This site asks a binder to do two things at once. Along one edge runs a β-strand whose backbone can pair with a partner strand. Beside it, helices expose greasy side chains, phenylalanine, isoleucine and tryptophan among them, within reach of arginine, lysine and glutamate. A binder has to cover the oily surface, satisfy the strand and avoid setting charges against their like. The target is holo-[acyl-carrier-protein] synthase from Candidatus Omnitrophota, possibly one domain of it; enzymes of this family attach the phosphopantetheine arm to acyl carrier protein. Structures and outcomes alike are computed, not measured: each effect comes from comparing how a prediction model scores the interfaces.

Target sequence: MNNILGIGIDALSIPRFSAAVEKNSKKFFKKIFTAEEIEHGKTKKIISTHMAGKFAGKEAVKKALPEGALIGLKWRDIEILNNKDGKPYVILHGRARKLKEKYKVSEIFISISHTDDTAIANAVVIGG

Starting design, an 83-residue minibinder: DLEDIFSRLYVRIWIPAPNYEDSLKKAIKYLNEVLEALKKSPSFKAKSPSIEIEVDAIDPEPVIKNVRKFIKELEKELKKAES

Computed backbone of the complex, before any changes:
């Protein structure tokens, strides 16, 4: 049956992330985020906080995937979108999708939250 | 590297287990070890075959709260698996 294969947790500074967004605009975003993620971020009142949460989520998923921290995954290979309810979900591309196939990953659960200055994400990878 | 600029917490847990119930038990065990590491120091680095932790944060309390909530969710799943 399906086991917990790995867990990842990431926490990051929202002010430092926000400063980088202001400094590195389009090139920074395109390196990390997909076009769909960027378009969704534009609908948010505080874009940098929302995108900081997604970056923390990408980091958490990368750590939770077996071999994910070792094989040089692109941040864009871990896409985080939101349902109508605002619940995040994960789509894997490129090398990350190959890991999903290799380890027979069936589910990836993520949780994203923040305080005023910290974005925190957890990821659980299930498969086997 | 980009993650070095922003990230203040690195936790990676690898859980080899023969079945779902055992994987839940190991997940809870390892997350409790993360909690204990977070309580020891605002900066901490530890590595074993199953756990890699690096903390570069002055205030671990929001992360501790988050991890405790995560453990509670897994304990609920374990009770379902045992029934």
């Amino acid at each position: 049956m399906n086991n917990i294969l790995g867990i990842g947790i990431d926490a990051l500074s929202i002010p430092r992330f926000s400063a980088a967004v202001e400094k590195n605009s389009k090139k920074f975003f395109k390196k990390i985020f997909t076009a769909e993620e960027i378009e969704h971020g534009k609908t948010k009142k505080i874009i940098s906080t929302h995108m900081a949460g997604k970056f923390a989520g990408k980091e958490a998923v990368k750590k939770a995937l077996p071999e994910g921290a070792l094989i040089g995954l692109k941040w864009r290979d871990i896409e985080i979108l939101n349902n109508k309810d605002g619940k995040p979900y994960v789509i894997l591309h490129g090398r990350a999708r190959k890991l999903k196939e290799k380890y027979k990953v069936s589910e990836i659960f993520i949780s994203i939250s923040h305080t005023d200055d910290t974005a925190i994400a957890n990821a659980v990878v299930i498969g086997g | 590297d980009l993650e070095d600029i922003f990230s203040r917490l690195y936790v990676r847990i690898w859980i080899p287990a023969p079945n779902y119930e055992d994987s839940l038990k190991k997940a809870i065990k390892y997350l409790n070890e993360v909690l204990e590491a977070l309580k020891k120091s605002p900066s901490f680095k530890a590595k074993s075959p199953s756990i890699e932790i690096e903390v570069d944060a002055i205030d671990p309390e929001p992360v501790i709260k988050n991890v405790r909530k995560f453990i509670k969710e897994l304990e609920k799943e374990l009770k379902k698996a045992e029934s």

In the starting design, helix 1 of the binder lays L2 and F6 against the target's helices, around F17, A20, F28, I32 and F55. The binder's strand, R8 to I13, pairs with the target's strand at I7, I9 and A11. Binder helix 2 sits over the target's N2, N3 and I4, and binder helix 3 reaches the target's I120, N122 and V124. This is the reference until a design is predicted to bind better and takes its place.

The first design carries Y20→L/S23→D/A27→Q, all on binder helix 2. It is predicted to diminish binding severely. In the reference, Y20 packs on the target's N2 and its backbone hydrogen-bonds to N3, while the S23 side chain bonds to the backbone of I4. L20 hardly reaches either asparagine. D23 keeps the bond to I4 but loses N3, and Q27 gains contact with I4 and I7. The loss of tyrosine's bulk may contribute, though the three edits cannot be separated.

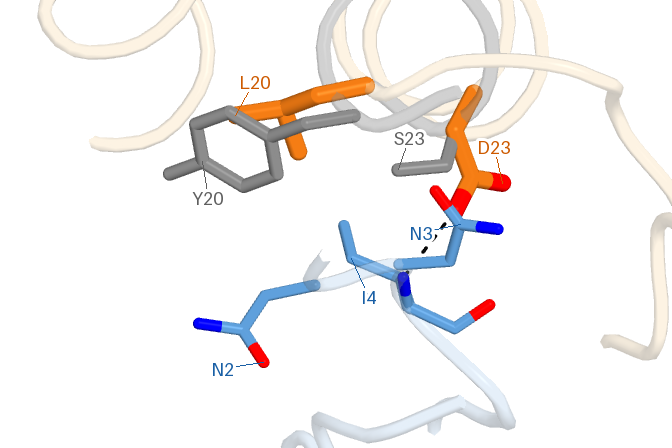
Close-up of Y20→L and S23→D beside target residues N2, N3 and I4, with old side chains gray, new ones orange and the target blue. In every panel, a dashed line is a polar contact in that particular model; the text counts only contacts that most of the models share.

Next come A17→Q, in the loop before binder helix 2, and A27→V, on that helix. Together they are predicted to diminish binding by a large margin, and the reference stays. The backbone bond from A17 to the target's N3 disappears with Q17. V27 packs on the target's I7, but the binder's I13 and I15 both lose their packing there. Valine's extra bulk may disturb a snug fit around I7.

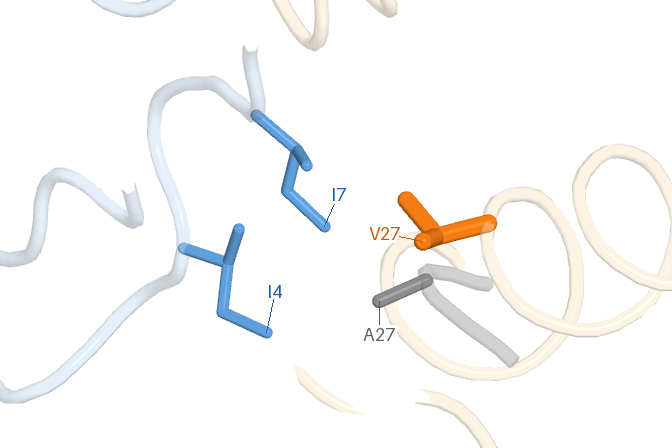
Close-up of A27→V with target residues I4 and I7.

The following design has L24→N on binder helix 2 and L74→V on helix 3. Binding is predicted to diminish plainly. L24 packs on the target's I4; the N24 side chain instead hydrogen-bonds to the backbone of N2 and I4. Position 74 stays at the margin either way. Elsewhere, A17 loses its backbone bond to N3 and I15 its packing on I7. Near I4, a polar side chain may simply repay less than a greasy one.

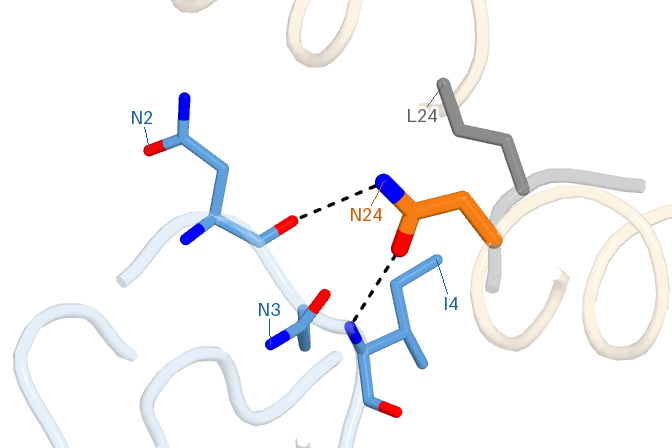
Close-up of L24→N with target residues N2, N3 and I4.

I13→L/I15→Q/F70→D touches the binder's strand, the loop after it and helix 3. The design is predicted to diminish binding heavily, and the model finds no dependable placement for it, so there are no new contacts to read. In the reference, I13 pairs with and packs on the target's I7, I15 packs on I4 and I7 while pairing with L5, and F70 covers I7, N122 and V124. Q15 and D70 bring polarity and charge to largely apolar surroundings, a likely part of the trouble.

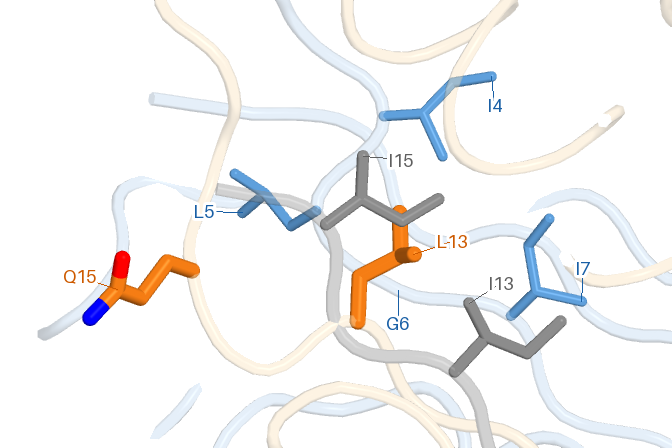
Close-up of I13→L and I15→Q, the variant laid onto the earlier design's pose, with target residues I4, L5, G6 and I7.

With F6→Y on binder helix 1, L9→P on the strand and P18→W in a loop, binding is again predicted to diminish greatly. F6 packs on the target's R16, F17, A20, F28 and F55, and its backbone pairs with S13; Y6 keeps no lasting contact. P9 still packs on A11 but loses its backbone bonds to A11 and K63. W18 is as marginal near N3 as P18 was. Proline lacks a backbone N–H, which probably makes it a poor choice in a pairing strand.

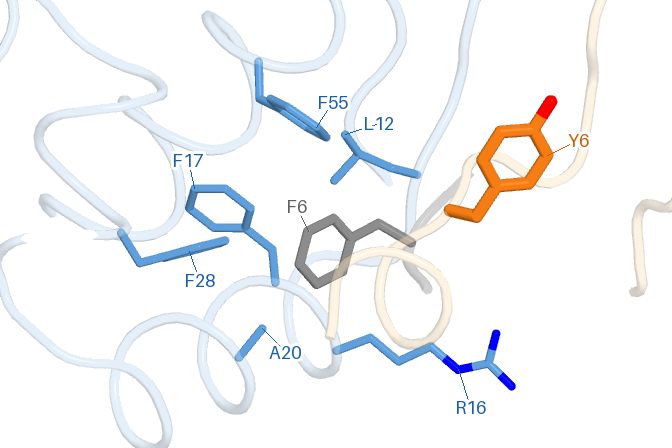
Close-up of F6→Y with target residues L12, R16, F17, A20, F28 and F55.

V11→W/L31→W/P62→L alters the binder's strand, helix 2 and the start of helix 3. The predicted loss of binding is large, and once more the model gives no trustworthy placement. What is at stake is clear from the reference: V11 pairs with and packs on the target's I9, L31 packs on I7, and P62 rests on T115. Tryptophan is far larger than valine or leucine, and two at once may be more than this closely packed face can hold.

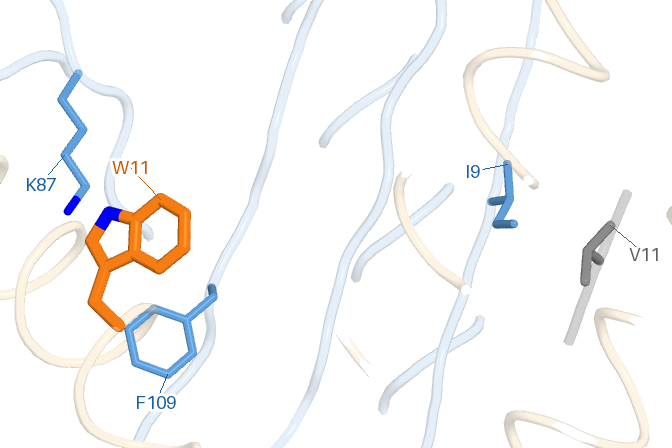
Close-up of V11→W, the variant laid onto the earlier design's pose, with target residues I9, K87 and F109.

Then F6→Q on binder helix 1 is joined by I15→M in the loop. This pair is predicted to diminish binding plainly. Q6 loses all of F6's lasting contacts with the target, whereas M15 keeps its packing on I4 and I7 and its pairing with L5. The binder's D4 gains a salt bridge with the target's K23, without rescuing the design. A polar glutamine is probably a poor match for the greasy pocket that F6 fills.

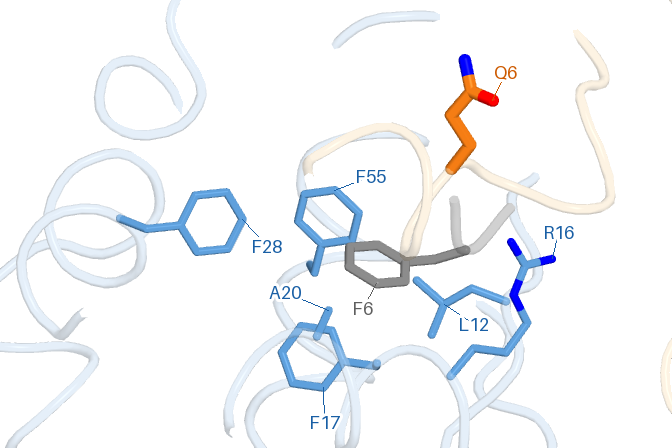
Close-up of F6→Q with target residues L12, R16, F17, A20, F28 and F55.

The next design combines L2→F, at the start of binder helix 1, with L24→I on helix 2. It is predicted to boost binding plainly, so F2 and I24 enter the reference. L2 packs on the target's F28 and I32; F2 holds both and adds A20, F55 and W75. I24, by contrast, keeps only slight contact with I4, and S7 loses its bond to the target's D10. The larger aromatic ring likely covers more of the greasy pocket, though the two edits are not tested apart.

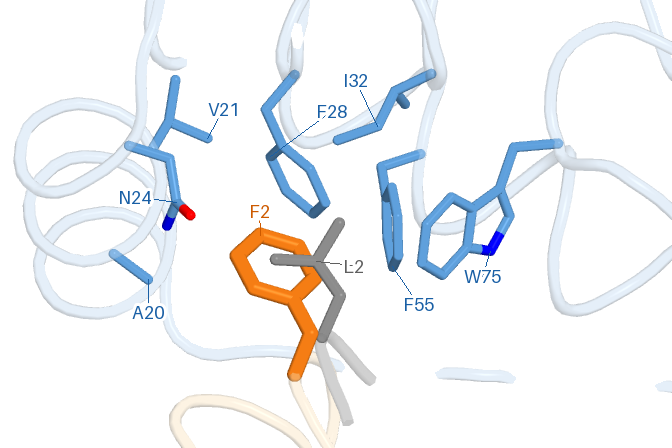
Close-up of L2→F with target residues A20, V21, N24, F28, I32, F55 and W75.

On that background come S7→L in the loop after binder helix 1, Y10→R on the strand and N66→H on helix 3. Binding is predicted to improve plainly again, and all three edits are carried forward. L7 packs on the target's L12 and E59, where S7 made only passing contact. R10 packs on K63 just as Y10 did. H66 keeps the bond to N122, adds one to S113, and packs on S111 and I120. Histidine is larger than asparagine yet still polar, which may suit this mixed surface.

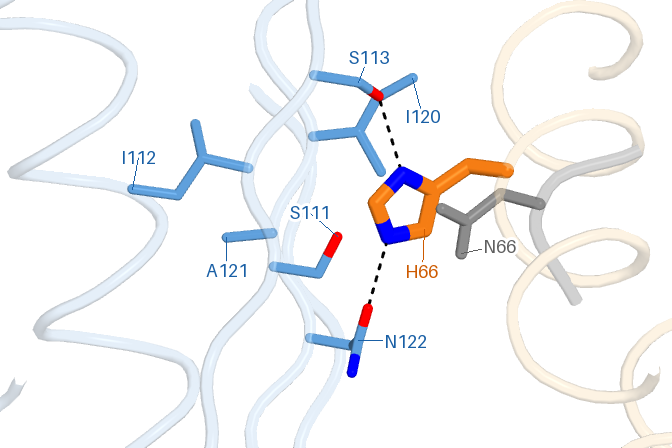
Close-up of N66→H with target residues S111, I112, S113, I120, A121 and N122.

R8→L on the binder's strand and F70→L on helix 3 follow. This design, too, is predicted to boost binding plainly, and L8 and L70 join the reference. R8 sits close to the target's R16, like charge facing like. L8 keeps the backbone pairing with A11 and packs on L12 and S13. L70 holds on to N122 but gives up I7 and V124. Relief from the arginine pair is a plausible gain, but the edits share the credit.

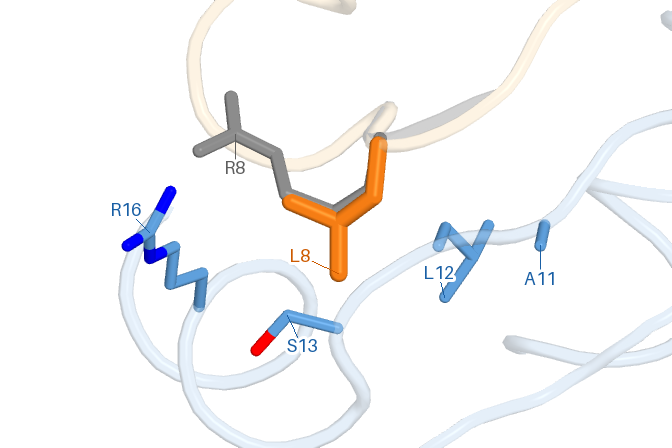
Close-up of R8→L with target residues A11, L12, S13 and R16.

I13→F/I15→T/L74→W is predicted to diminish binding severely, and the reference holds. F13 keeps both its pairing with the target's I7 and its packing there. T15 still pairs with L5 but no longer packs on I4 or I7. W74 gains I4 and V124, while L7 loses L12 and E59. Threonine is smaller and more polar than isoleucine, so it probably covers this greasy spot less well.

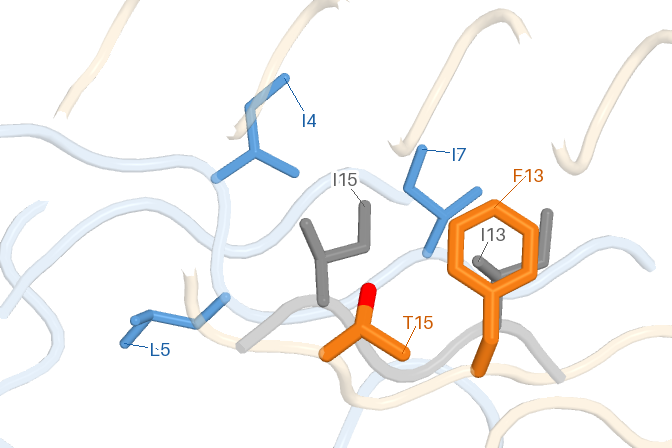
Close-up of I13→F and I15→T with target residues I4, L5 and I7.

In F6→L/L9→N/H66→S, binder helix 1, the strand and helix 3 all change. Binding is predicted to fall by a large margin. L6 keeps its pairing with the target's S13 and its packing on R16, F17 and F55, but loses L12 and A20. N9 still pairs with A11 while giving up I9 and D10. S66 retains just the bond to N122. Each new side chain is smaller or more polar than the old one, which plausibly weakens the packing.

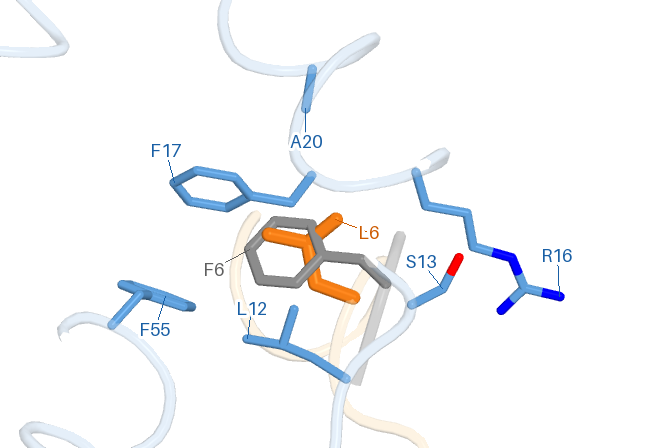
Close-up of F6→L with target residues L12, S13, R16, F17, A20 and F55.

Another design pairs E3→I on binder helix 1 with I15→W in the loop. It is predicted to diminish binding plainly. I3 removes a negative charge that sits near the target's E59, and it packs on F55 and W75, but the neighboring F2 loses W75. W15 still packs on I4 and I7, yet its backbone no longer pairs with L5. The bulk of tryptophan may be what shifts the loop.

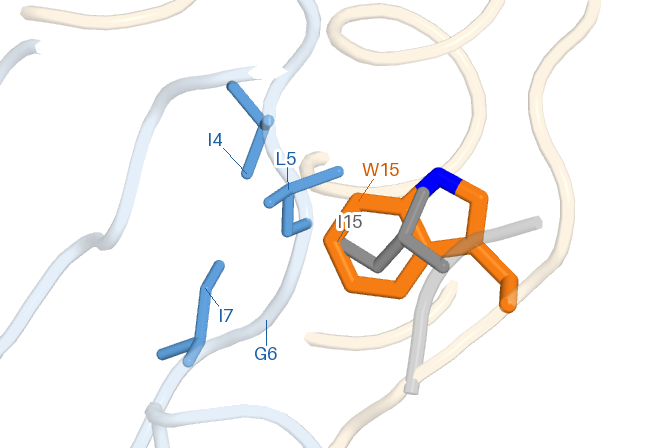
Close-up of I15→W with target residues I4, L5, G6 and I7.

L9→F on the binder's strand comes with L70→T on helix 3, and the pair is predicted to diminish binding plainly. F9 keeps the pairing with the target's A11 and the packing on I9, exchanging D10 for A11 as a packing partner. T70 makes a side-chain hydrogen bond to N122 where L70 packs on it. These modest exchanges do not account for the loss.

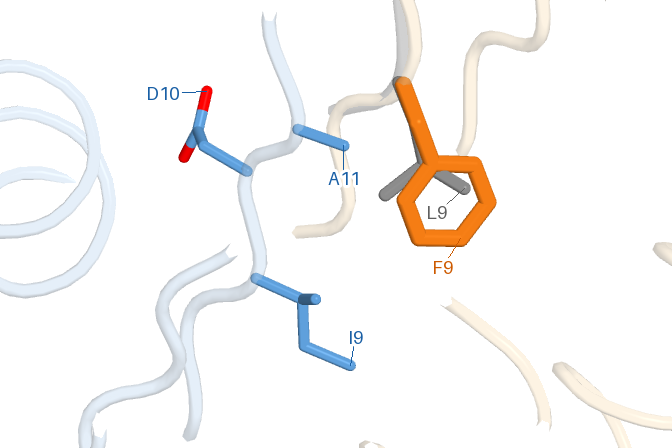
Close-up of L9→F with target residues I9, D10 and A11.

F2→W/E3→D changes two neighbors on binder helix 1. Binding is predicted to diminish plainly. W2 stays on the target's A20, F28 and W75 and picks up N24, but loses I32 and F55. D3 remains close to E59, like charge to like, and gives up F55. L7 also loses L12 and E59. Tryptophan may be too large for the pocket that F2 fills.

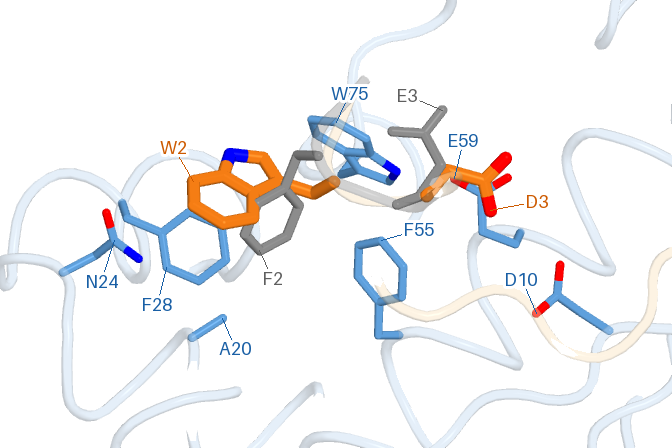
Close-up of F2→W and E3→D with target residues D10, A20, N24, F28, F55, E59 and W75.

F6→L/L9→F/L74→Y is predicted to diminish binding heavily. L6 keeps its pairing with the target's S13 and most of its packing, but A20 is lost. F9 makes the same contacts as in the earlier design that carried it. Y74 gains I4 and I7, whereas L7 loses L12 and E59. Leucine's smaller side chain at position 6 may leave the pocket underfilled, though the other edits could matter as much.

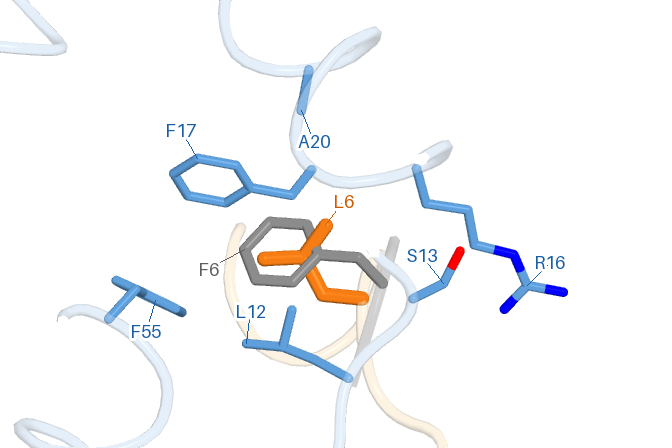
Close-up of F6→L with target residues L12, S13, R16, F17, A20 and F55.

Two apolar exchanges come next: L9→M on the binder's strand and L31→F on helix 2. They are predicted to diminish binding severely. M9 keeps the pairing with the target's A11 but none of the packing on I9 and D10. F31 stays on I7 and adds I9, while the binder's I13 loses I7. The bulkier ring at 31 may crowd I13.

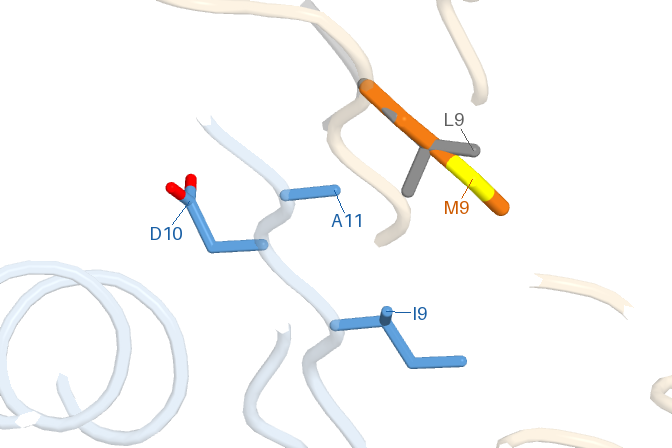
Close-up of L9→M with target residues I9, D10 and A11.

L7→F/V63→M/L70→H changes the loop after binder helix 1 and two positions on helix 3. Predicted binding is essentially unchanged, and the reference stays as it is. F7 only grazes the target's A11, L12 and R16. M63 keeps I120 and adds A11. H70 still packs on N122 and hydrogen-bonds to it as well. Against that, L9 loses I9 and D10, and H66 loses S111, so gains and losses may roughly cancel.

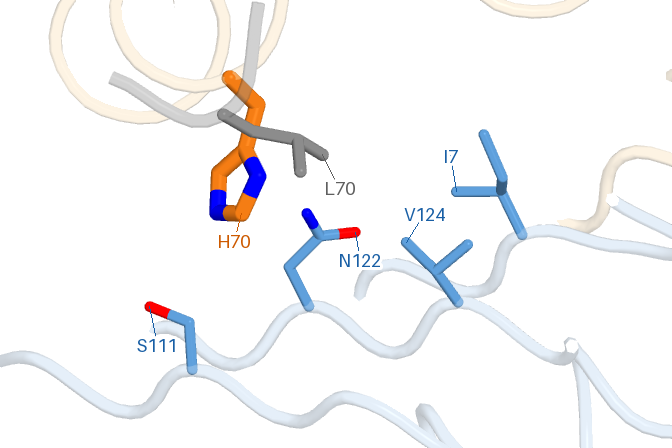
Close-up of L70→H with target residues I7, S111, N122 and V124.

L9→W/R12→Q/H66→F alters two strand positions and one on binder helix 3. The design is predicted to diminish binding greatly. W9 keeps I9 and the pairing with the target's A11 but drops D10. The Q12 side chain bonds to the backbone of K63 and still packs on it. F66 retains most of H66's packing yet loses the hydrogen bonds to S113 and N122, which a phenylalanine side chain cannot make. That is a probable part of the cost.

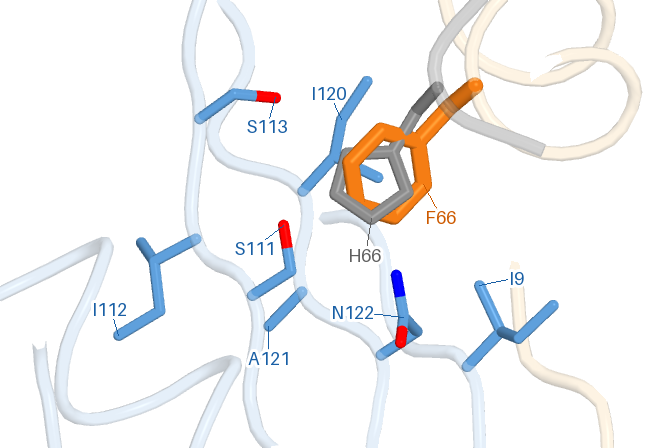
Close-up of H66→F with target residues I9, S111, I112, S113, I120, A121 and N122.

The best design overall is therefore the reference set by R8→L/F70→L. It carries F2, L7, L8, R10, I24, H66 and L70, and is predicted to bind far better than the starting design.

Final design: DFEDIFLLLRVRIWIPAPNYEDSIKKAIKYLNEVLEALKKSPSFKAKSPSIEIEVDAIDPEPVIKHVRKLIKELEKELKKAES

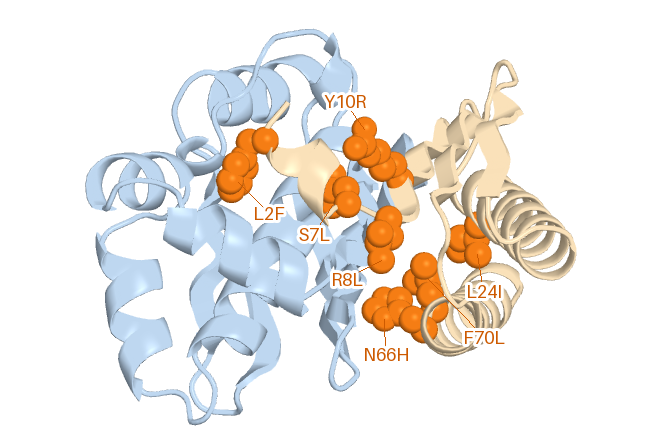
The whole final complex, with the target pale blue, the binder pale orange and the side chains that differ from the start shown as orange spheres.

What the predictions favor is a binder that fills the greasy helical pocket, pairs cleanly with the strand and keeps some polarity at the far edge. For the pocket, they favor phenylalanine at binder positions 2 and 6, facing the target's A20 and F55. Tryptophan at 2 fares worse, as do tyrosine, glutamine and leucine at 6, each alongside other edits.

Along the strand, the predictions favor leucine at 8, away from the like charge of the target's R16, and leucine at 9. Proline, asparagine, phenylalanine, methionine and tryptophan at 9 all come in losing combinations, though contacts do not always show why. Isoleucine looks best kept at 13 and 15, where it packs on the target's I7 and, from 15, on I4. No replacement at either position helps, even those that keep the contacts. At 7, leucine and phenylalanine seem about equally acceptable.

On binder helix 3, histidine at 66 combines packing with hydrogen bonds to the target's S113 and N122; serine and phenylalanine each give up part of that. Position 70 tolerates leucine or histidine, while threonine and aspartate appear only in losing designs.

The things to avoid are polar side chains facing the apolar pocket, proline in the pairing strand, and added bulk where helix 2 meets the target's I7, at positions 27 and 31. New contacts alone are no guarantee: larger aromatics at 74 gain them in designs that are still predicted to bind much worse. Since every design combines edits, these remain leads for single-edit tests, not settled rules.